Target, a putative auto-transporter adhesin head GIN domain-containing protein from Aeromonas (possibly a single domain of it): MFSWLFDLPEQVLNGTSDANSPFVIDCKNDSVCKSLSLDLFSSIFVDAPVIYEHEFSSQHGGSSSIEITGPENAVKNLEISVNGGCLEIKTIAGMKLGAPITIKTIGASIKKVVSMNHSRIMVRDVFCHQFELHCNDHSSVSLSGVTSKFKHYLGDFSSMNIDNLRVVSA

Starting design, a 74-residue minibinder: QSALEGYSAEELRKLAAPARGMMEAALEFGKRQGLTFEEFEEFVREFAEDMPPDERAMFQESWEEVKEELRAEQ

The two are predicted to dock like this:
């Protein structure tokens, strides 16, 4: 179990929308766990109020795995796909969450993250020439690993933790 | 190599430090991940493809030096 999970923010648990909106799903169902295989990706786009962790595996065998845990109708409200080497995680509708949505992927090293919509992301084992990070809309991203160059953009109410990211430069 | 043609000794030294640093970091990463030599060699190749040509040439020189050191230790 990863220690960063104790940092759950209230906003991830409550989603991003007013519970009285006609487009808000009330997600009080018991939690389910769903697993599947994905194509490899090296970029991540997250537009969902999820707690997400990515981990490198040398044994990926040319594919990635994803494990999703959360209220059943919250999990069904996620659109998950890999397009052009980019994993996309998006919501269809707004949600009021009774329990968090957690996602874990295992696969290749990641070199780009775009986060928004109250997401909390941990990317482990970064190893790339240039890492690019975009944090927006109340999201936070924690990175560990090594890169030669680091580019970042932080929007309002967003944060990053790069204490464990080594940037090797002259 | 042609990618380093025209560089002064000082310019080459400025490229070498980050290339060596990245090679040392790559070795630590490969050891921690338990990569076989073949897995590590492919990883290094893929990593280097993202580099500008001058940085890649210096990084690849560092990799060749490491490979020679590893052969000598066997």
């Amino acid at each position: 179990m990863f220690s960063w999970l104790f940092d759950l923010p209230e906003q991830v648990l409550n989603g991003t929308s007013d519970a009285n909106s006609p487009f808000v799903i009330d997600c009080k169902n018991d939690s389910v766990c769903k697993s599947l295989s994905l194509d490899l990706f090296s970029s991540i786009f997250v537009d969902a109020p999820v707690i997400y962790e990515h981990e490198f595996s040398s044994q990926h065998g040319g594919s990635s795995s994803i494990e999703i845990t959360g209220p059943e109708n919250a999990v069904k409200n996620l659109e998950i796909s890999v397009n052009g080497g980019c994993l996309e995680i998006k919501t269809i509708a707004g949600m009021k969450l009774g329990a968090p949505i957690t996602i874990k992927t295992i696969g290749a090293s990641i070199k780009k993250v775009v986060s928004m919509n109250h997401s909390r992301i941990m990317v482990r084992d970064v190893f790339c020439h240039q890492f690019e990070l975009h944090c927006n809309d109340h999201s936070s991203v924690s990175l560990s690993g090594v890169t030669s160059k680091f580019k970042h953009y932080l929007g309002d109410f967003s944060s990053m933790n790069i204490d464990n990211l080594r940037v090797v430069s002259a | 190599q042609s990618a380093l043609e025209g560089y002064s000794a000082e310019e080459l030294r400025k490229l070498a430090a980050p290339a060596r640093g990245m090679m040392e970091a790559a070795l630590e990463f490969g050891k921690r991940q338990g990569l076989t030599f073949e897995e590590f060699e492919e990883f290094v190749r893929e990593f280097a493809e993202d580099m500008p040509p001058d940085e890649r040439a210096m990084f690849q020189e560092s990799w060749e030096e490491v490979k020679e050191e590893l052969r000598a230790e066997q």

The site on the target comprised strand residues Phe56, Phe127, Cys128, Val146 and Thr147, with loop residues including Ser58, His129, Ser148 and the terminal stretch Val168, Ser169 and Ala170. In the starting design, the binder's first helix laid Pro18, Met22, Ala25, Ala26, Phe29 and Gln33 across this surface. Its second helix brought Phe43 and Phe47 against target Phe127, and the following loop rested on target His129. Salt bridges joined binder Glu28, Arg32, Asp50 and Glu55 to target Arg166, Asp125, Lys111 and Lys149, respectively.

All structures and binding effects described here came from calculation, and none from experiment. Each variant was built on, and compared with, the best design so far, called the parent.

L35I/F47Y/E55D underperformed the starting design in silico. The variant had no reliable pose, so its contacts could not be read. In the parent, binder Leu35 sat in a loop against target Ser58, Phe47 covered target Phe127, Cys128 and His129, and binder Glu55, in the third helix, paired with target Lys149. The replacements moved a branch point, added a hydroxyl and shortened an acid, but the blame could not be assigned among them.

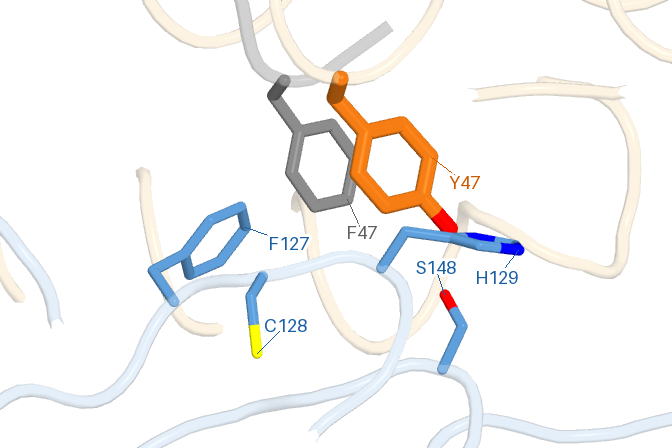
F47Y with the variant laid onto the parent's pose, near target Phe127, Cys128, His129 and Ser148; the old side chain is gray, the new one orange and the target's residues blue. These views use one predicted model apiece and draw its polar contacts as dashes; the text follows the consensus of the predictions, so the two can differ.

With E39N/F43V/P52Q, predicted affinity stayed about level, and the starting design remained the parent. In the second helix, the smaller Val43 still reached target Phe127, while Asn39 only grazed target Ser58, much as the glutamate had. Gln52 gave up the proline's contact with target His129, which binder Asp50 picked up, and binder Met22 lost its packing on target Phe127 and Val146. The three replacements were tolerated as a set, though gains and losses may have offset each other.

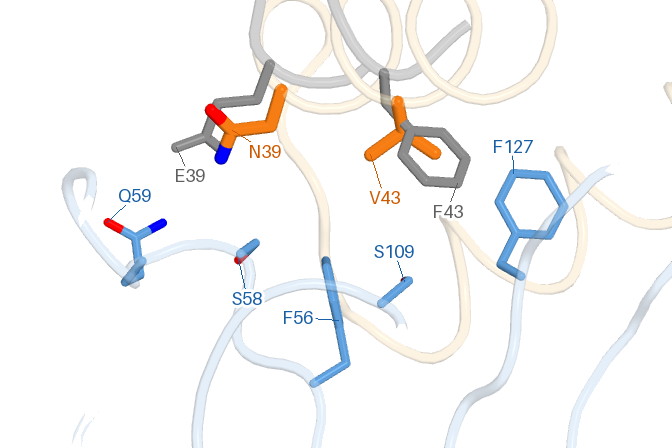
F43V and E39N, with target Phe56, Ser58, Gln59, Ser109 and Phe127.

M51L made no appreciable difference to the modelled interface and was not kept. Leucine lay against target His129 as the loop methionine had, so one nonpolar side chain apparently stood in for the other. Elsewhere, binder Pro18 lost target Ala170, Met22 lost target Thr147, and the salt bridge from binder Glu55 to target Lys149 opened, with little net effect.

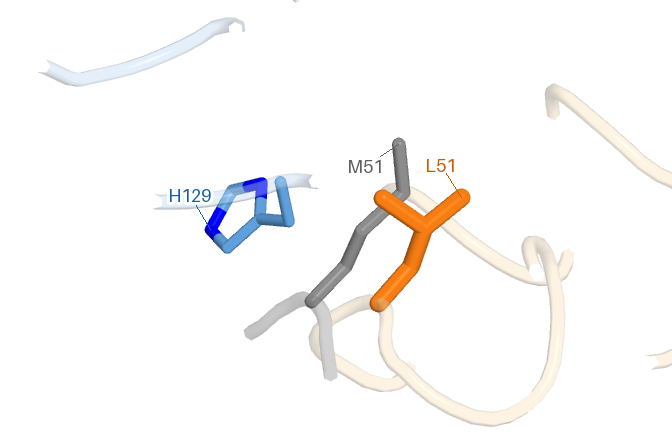
M51L beside target His129.

A25Y was predicted to diminish binding and was discarded. Binder Ala25, in the first helix, had fitted against target Val146, whereas the tyrosine variant found no dependable placement. A likely reading is that the helix lies close to the target here, leaving room for a methyl group but not a phenol ring.

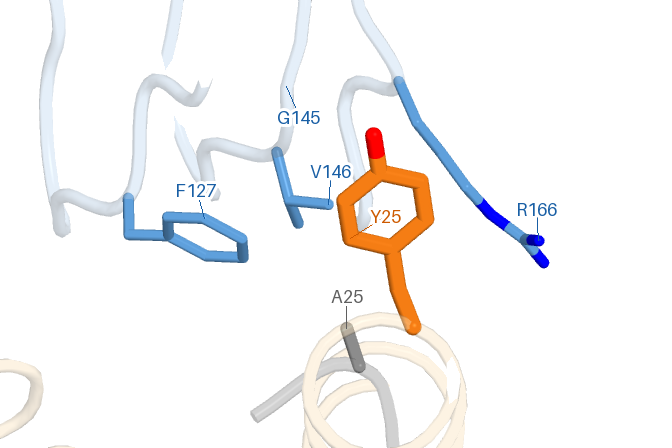
A25Y, with target Phe127, Gly145, Val146 and Arg166.

The modelled interface deteriorated with E28P, and the parent stood. Binder Glu28 had formed a salt bridge with target Arg166; with proline there, the complex could not be placed with confidence. Proline removes the charge, but it also lacks the backbone NH that a helix needs for hydrogen bonding. Distortion of the first helix was therefore a plausible cause, quite apart from the missing ion pair.

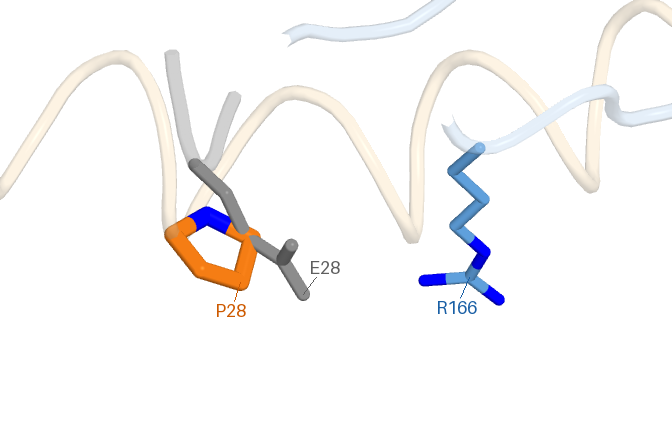
E28P next to target Arg166.

Q33K was predicted to boost binding and became the parent. At the end of the first helix, Gln33 had packed on target Phe56 and hydrogen-bonded to target Asp125. Lysine kept the aromatic contact, packed against Asp125 as well, and formed a salt bridge with it. Its hydrocarbon stem and charged tip probably suited a spot where a ring lies beside an acid. Binder Glu55 shifted from target Lys149 to Ala170, and the other two contacts lost with M51L were lost here too, suggesting that none of the three was essential.

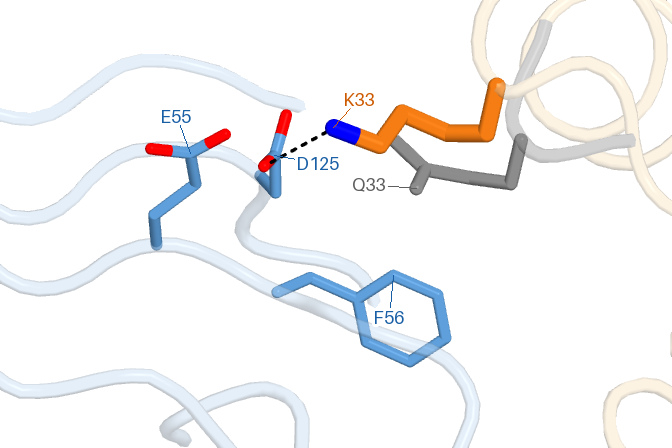
Q33K, with target Glu55, Phe56 and Asp125.

K14H left predicted affinity essentially unchanged and was not carried forward. Neither lysine nor histidine at this first-helix position held a lasting contact with the target, consistent with a position lying outside the interface in this parent.

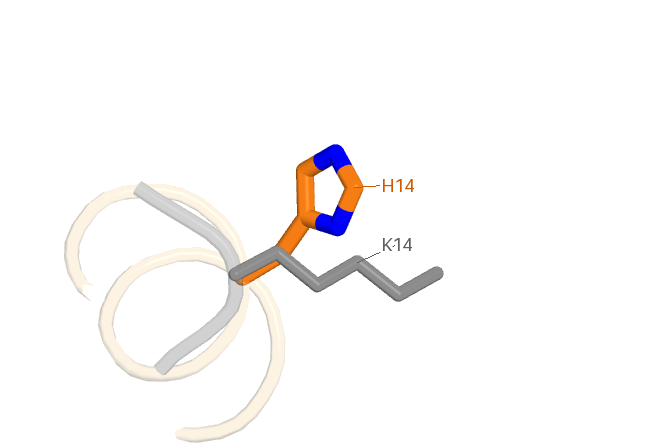
K14H, with no target residue near enough to be drawn.

For M22L/E24Q/K33L, predicted affinity was lower, and the set was dropped. Binder Met22 had lain across target Phe127, Val146 and Val168, but the shorter, branched leucine only brushed target Ser148, Val168 and Ala170. Leu33 retained target Phe56 but could not pair with Asp125. Position 24 stayed clear of the target either way. Binder Glu39 gained a hydrogen bond to target Gln59, while Ala25 lost target Phe127 and binder Glu55 lost target Ala170. The poorer packing at 22 and the missing charge at 33 were both plausible causes, and this variant did not separate them.

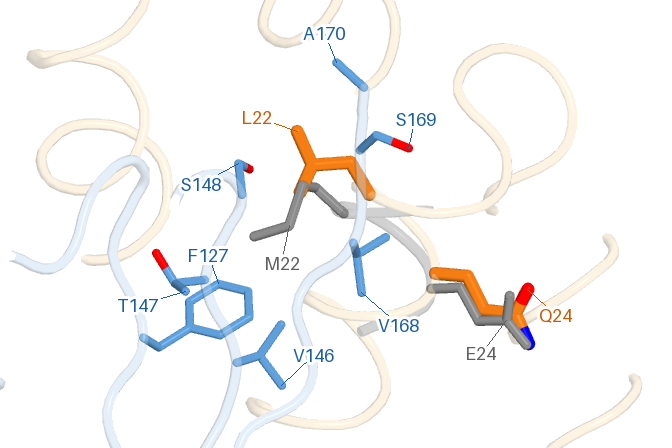
M22L and E24Q, with target Phe127, Val146, Thr147, Ser148, Val168, Ser169 and Ala170.

E28Y/E39L also underperformed in silico and was set aside. No trustworthy pose emerged. In the parent, binder Glu28 paired with target Arg166, and Glu39 packed on and hydrogen-bonded to target Ser58. Exchanging both acids for bulky, uncharged side chains may have mismatched these polar edges of the site, though either replacement could have been responsible.

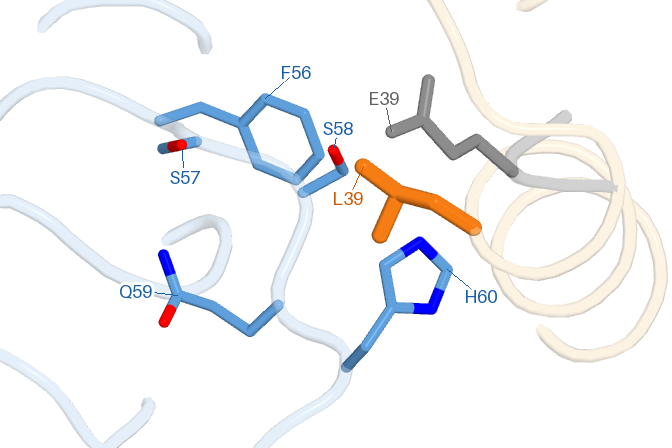
E39L with the variant laid onto the parent's pose, near target Phe56, Ser57, Ser58, Gln59 and His60.

The modelled interface improved greatly with G21Q, which became the parent. Glycine, in the first helix, had scarcely reached target Val168 and Ser169. Glutamine packed on Val168, and binder Pro18 regained target Ala170 as binder Glu55 let go of it. The new side chain probably filled a gap against the target's terminal stretch, and removing a flexible glycine may also have steadied the helix. The salt bridge from binder Glu28 to target Arg166 disappeared despite the gain, so its loss alone was unlikely to explain the earlier results at position 28.

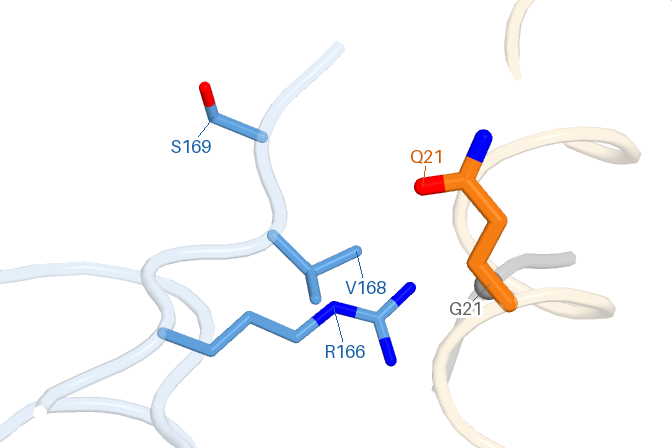
G21Q, with target Arg166, Val168 and Ser169.

F47Y, now made alone, was predicted to weaken binding and was not retained. The binder shifted on the target: Tyr47 lay against target Ser148, away from Phe127, Cys128 and His129, which the phenylalanine had covered. Binder Gln21 came off target Val168, and Met22 traded target Phe127 and Val146 for Ser148. New contacts with target Arg166, from binder Ala25 and Glu28, evidently did not compensate. In this parent, the added hydroxyl seemed hard to accommodate without disturbing the central packing.

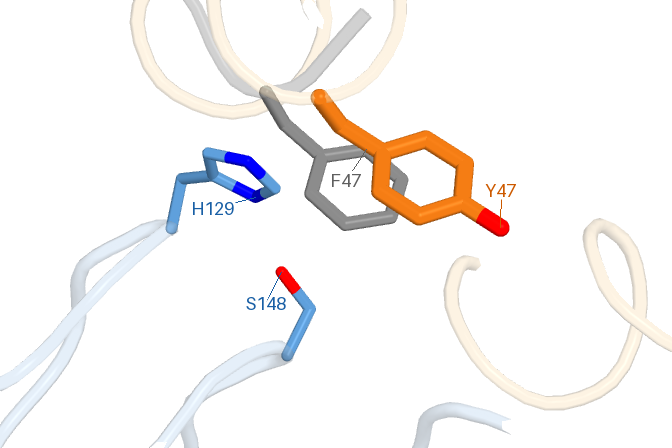
F47Y with the parent binder laid onto the new pose, near target His129 and Ser148.

Predicted affinity was higher with P18V/K67R, and both replacements were carried forward. Binder Pro18 had rested on target Ala170, and valine reached both Ser169 and Ala170. Binder Lys14 now met target Ala170 too, and binder Glu55 gained a hydrogen bond to target His129. Position 67, in the third helix, made no persistent contact as lysine or arginine. Valine, which also restores a backbone NH to the first helix, was the likelier contributor, but it was not tested alone.

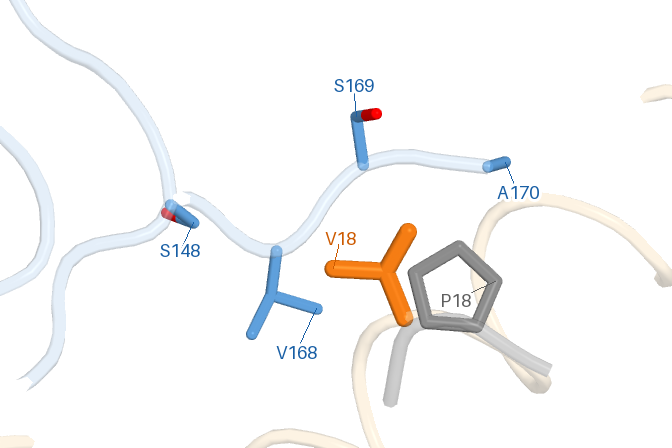
P18V, with target Ser148, Val168, Ser169 and Ala170.

Q21N performed on a par with the parent in silico, so glutamine stayed. The shorter asparagine exchanged packing on target Val168 for a hydrogen bond to the backbone of target Ser169. Either amide could apparently engage this stretch, one through its carbon chain and the other through its polar tip.

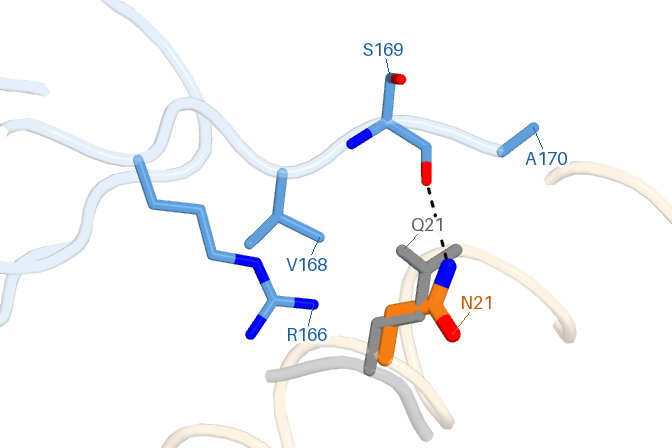
Q21N, with target Arg166, Val168, Ser169 and Ala170.

F29L/L35M/F47Y outperformed the parent in silico and took its place. Binder Leu29 preserved the phenylalanine's contacts with target Phe56, Asp125 and Phe127. In the loop, the longer Met35 packed on target Phe56 and Ser58, which leucine had by then only skimmed. This time Tyr47 stayed on target Phe127, Cys128 and His129. Binder Val18 added target Val168, while Ala25 lost target Phe127. Since F47Y alone had lowered predicted affinity, its effect appeared to depend on its surroundings. The smaller residue at 29 may have made room around target Phe127, but the parent had also acquired P18V/K67R, and no single replacement could be credited.

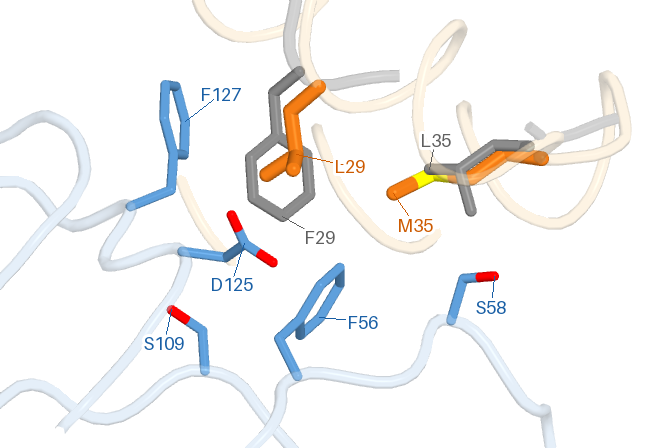
F29L and L35M, with target Phe56, Ser58, Ser109, Asp125 and Phe127.

M51A neither raised nor lowered predicted affinity appreciably, and methionine was kept. Alanine hardly reached target His129, and binder Leu29 lost its contact with target Phe127. Together with M51L, this suggested that packing from this loop position contributed little.

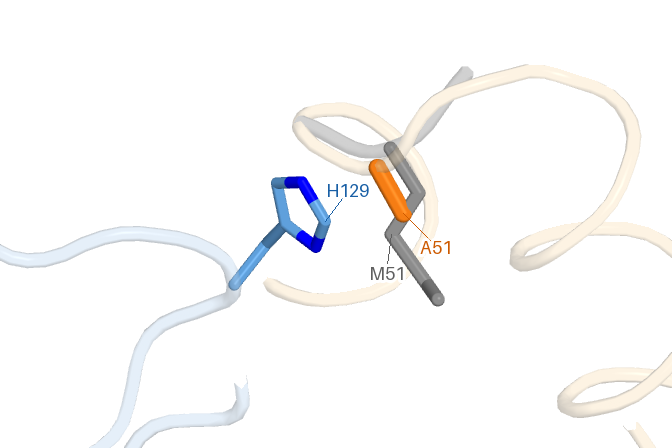
M51A beside target His129.

The best design overall carried P18V/G21Q/F29L/Q33K/L35M/F47Y/K67R. Its interface was modelled with confidence, and it far outperformed the starting design in silico.

Final sequence: QSALEGYSAEELRKLAAVARQMMEAALELGKRKGMTFEEFEEFVREYAEDMPPDERAMFQESWEEVREELRAEQ

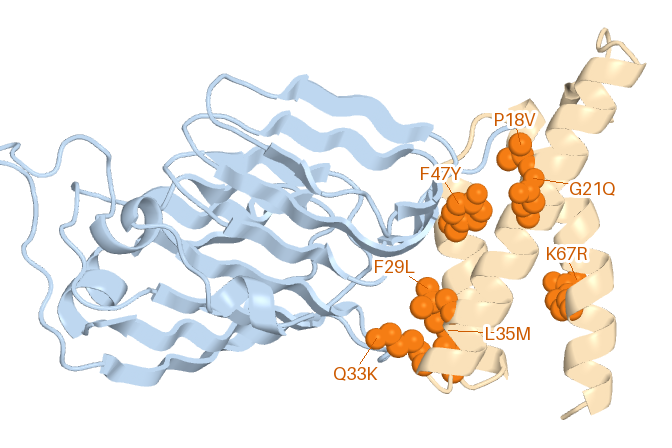
The whole final complex, with the target in pale blue, the binder in pale orange and the side chains that differ from the start as orange spheres.

Overall, the predictions favored a continuous first helix laid across the target's nonpolar strip of Phe56, Phe127, Val146 and Val168. On the binder, that meant methionine at 22, small residues at 25 and 26, and a hydrophobe at 29, supported by nonpolar side chains at 43 and 35 and an aromatic ring at 47 spanning target Phe127 to His129. At one end, the models preferred glutamine or asparagine at binder position 21, along with valine at 18, against target Val168 to Ala170. At the other, they preferred lysine at 33, joining binder Arg32 at target Asp125. Binder position 51 was permissive, and the salt bridges to target Arg166 and Lys149 appeared dispensable.

The predictions argued against glycine at binder position 21, a bulky ring at 25 and proline at 28. They also disfavored leucines at 22 and 33 in combination, and the joint replacement of the acids at 28 and 39 with bulky, uncharged residues. Tyrosine at 47 was favored only as part of the design that also carried Leu29 and Met35.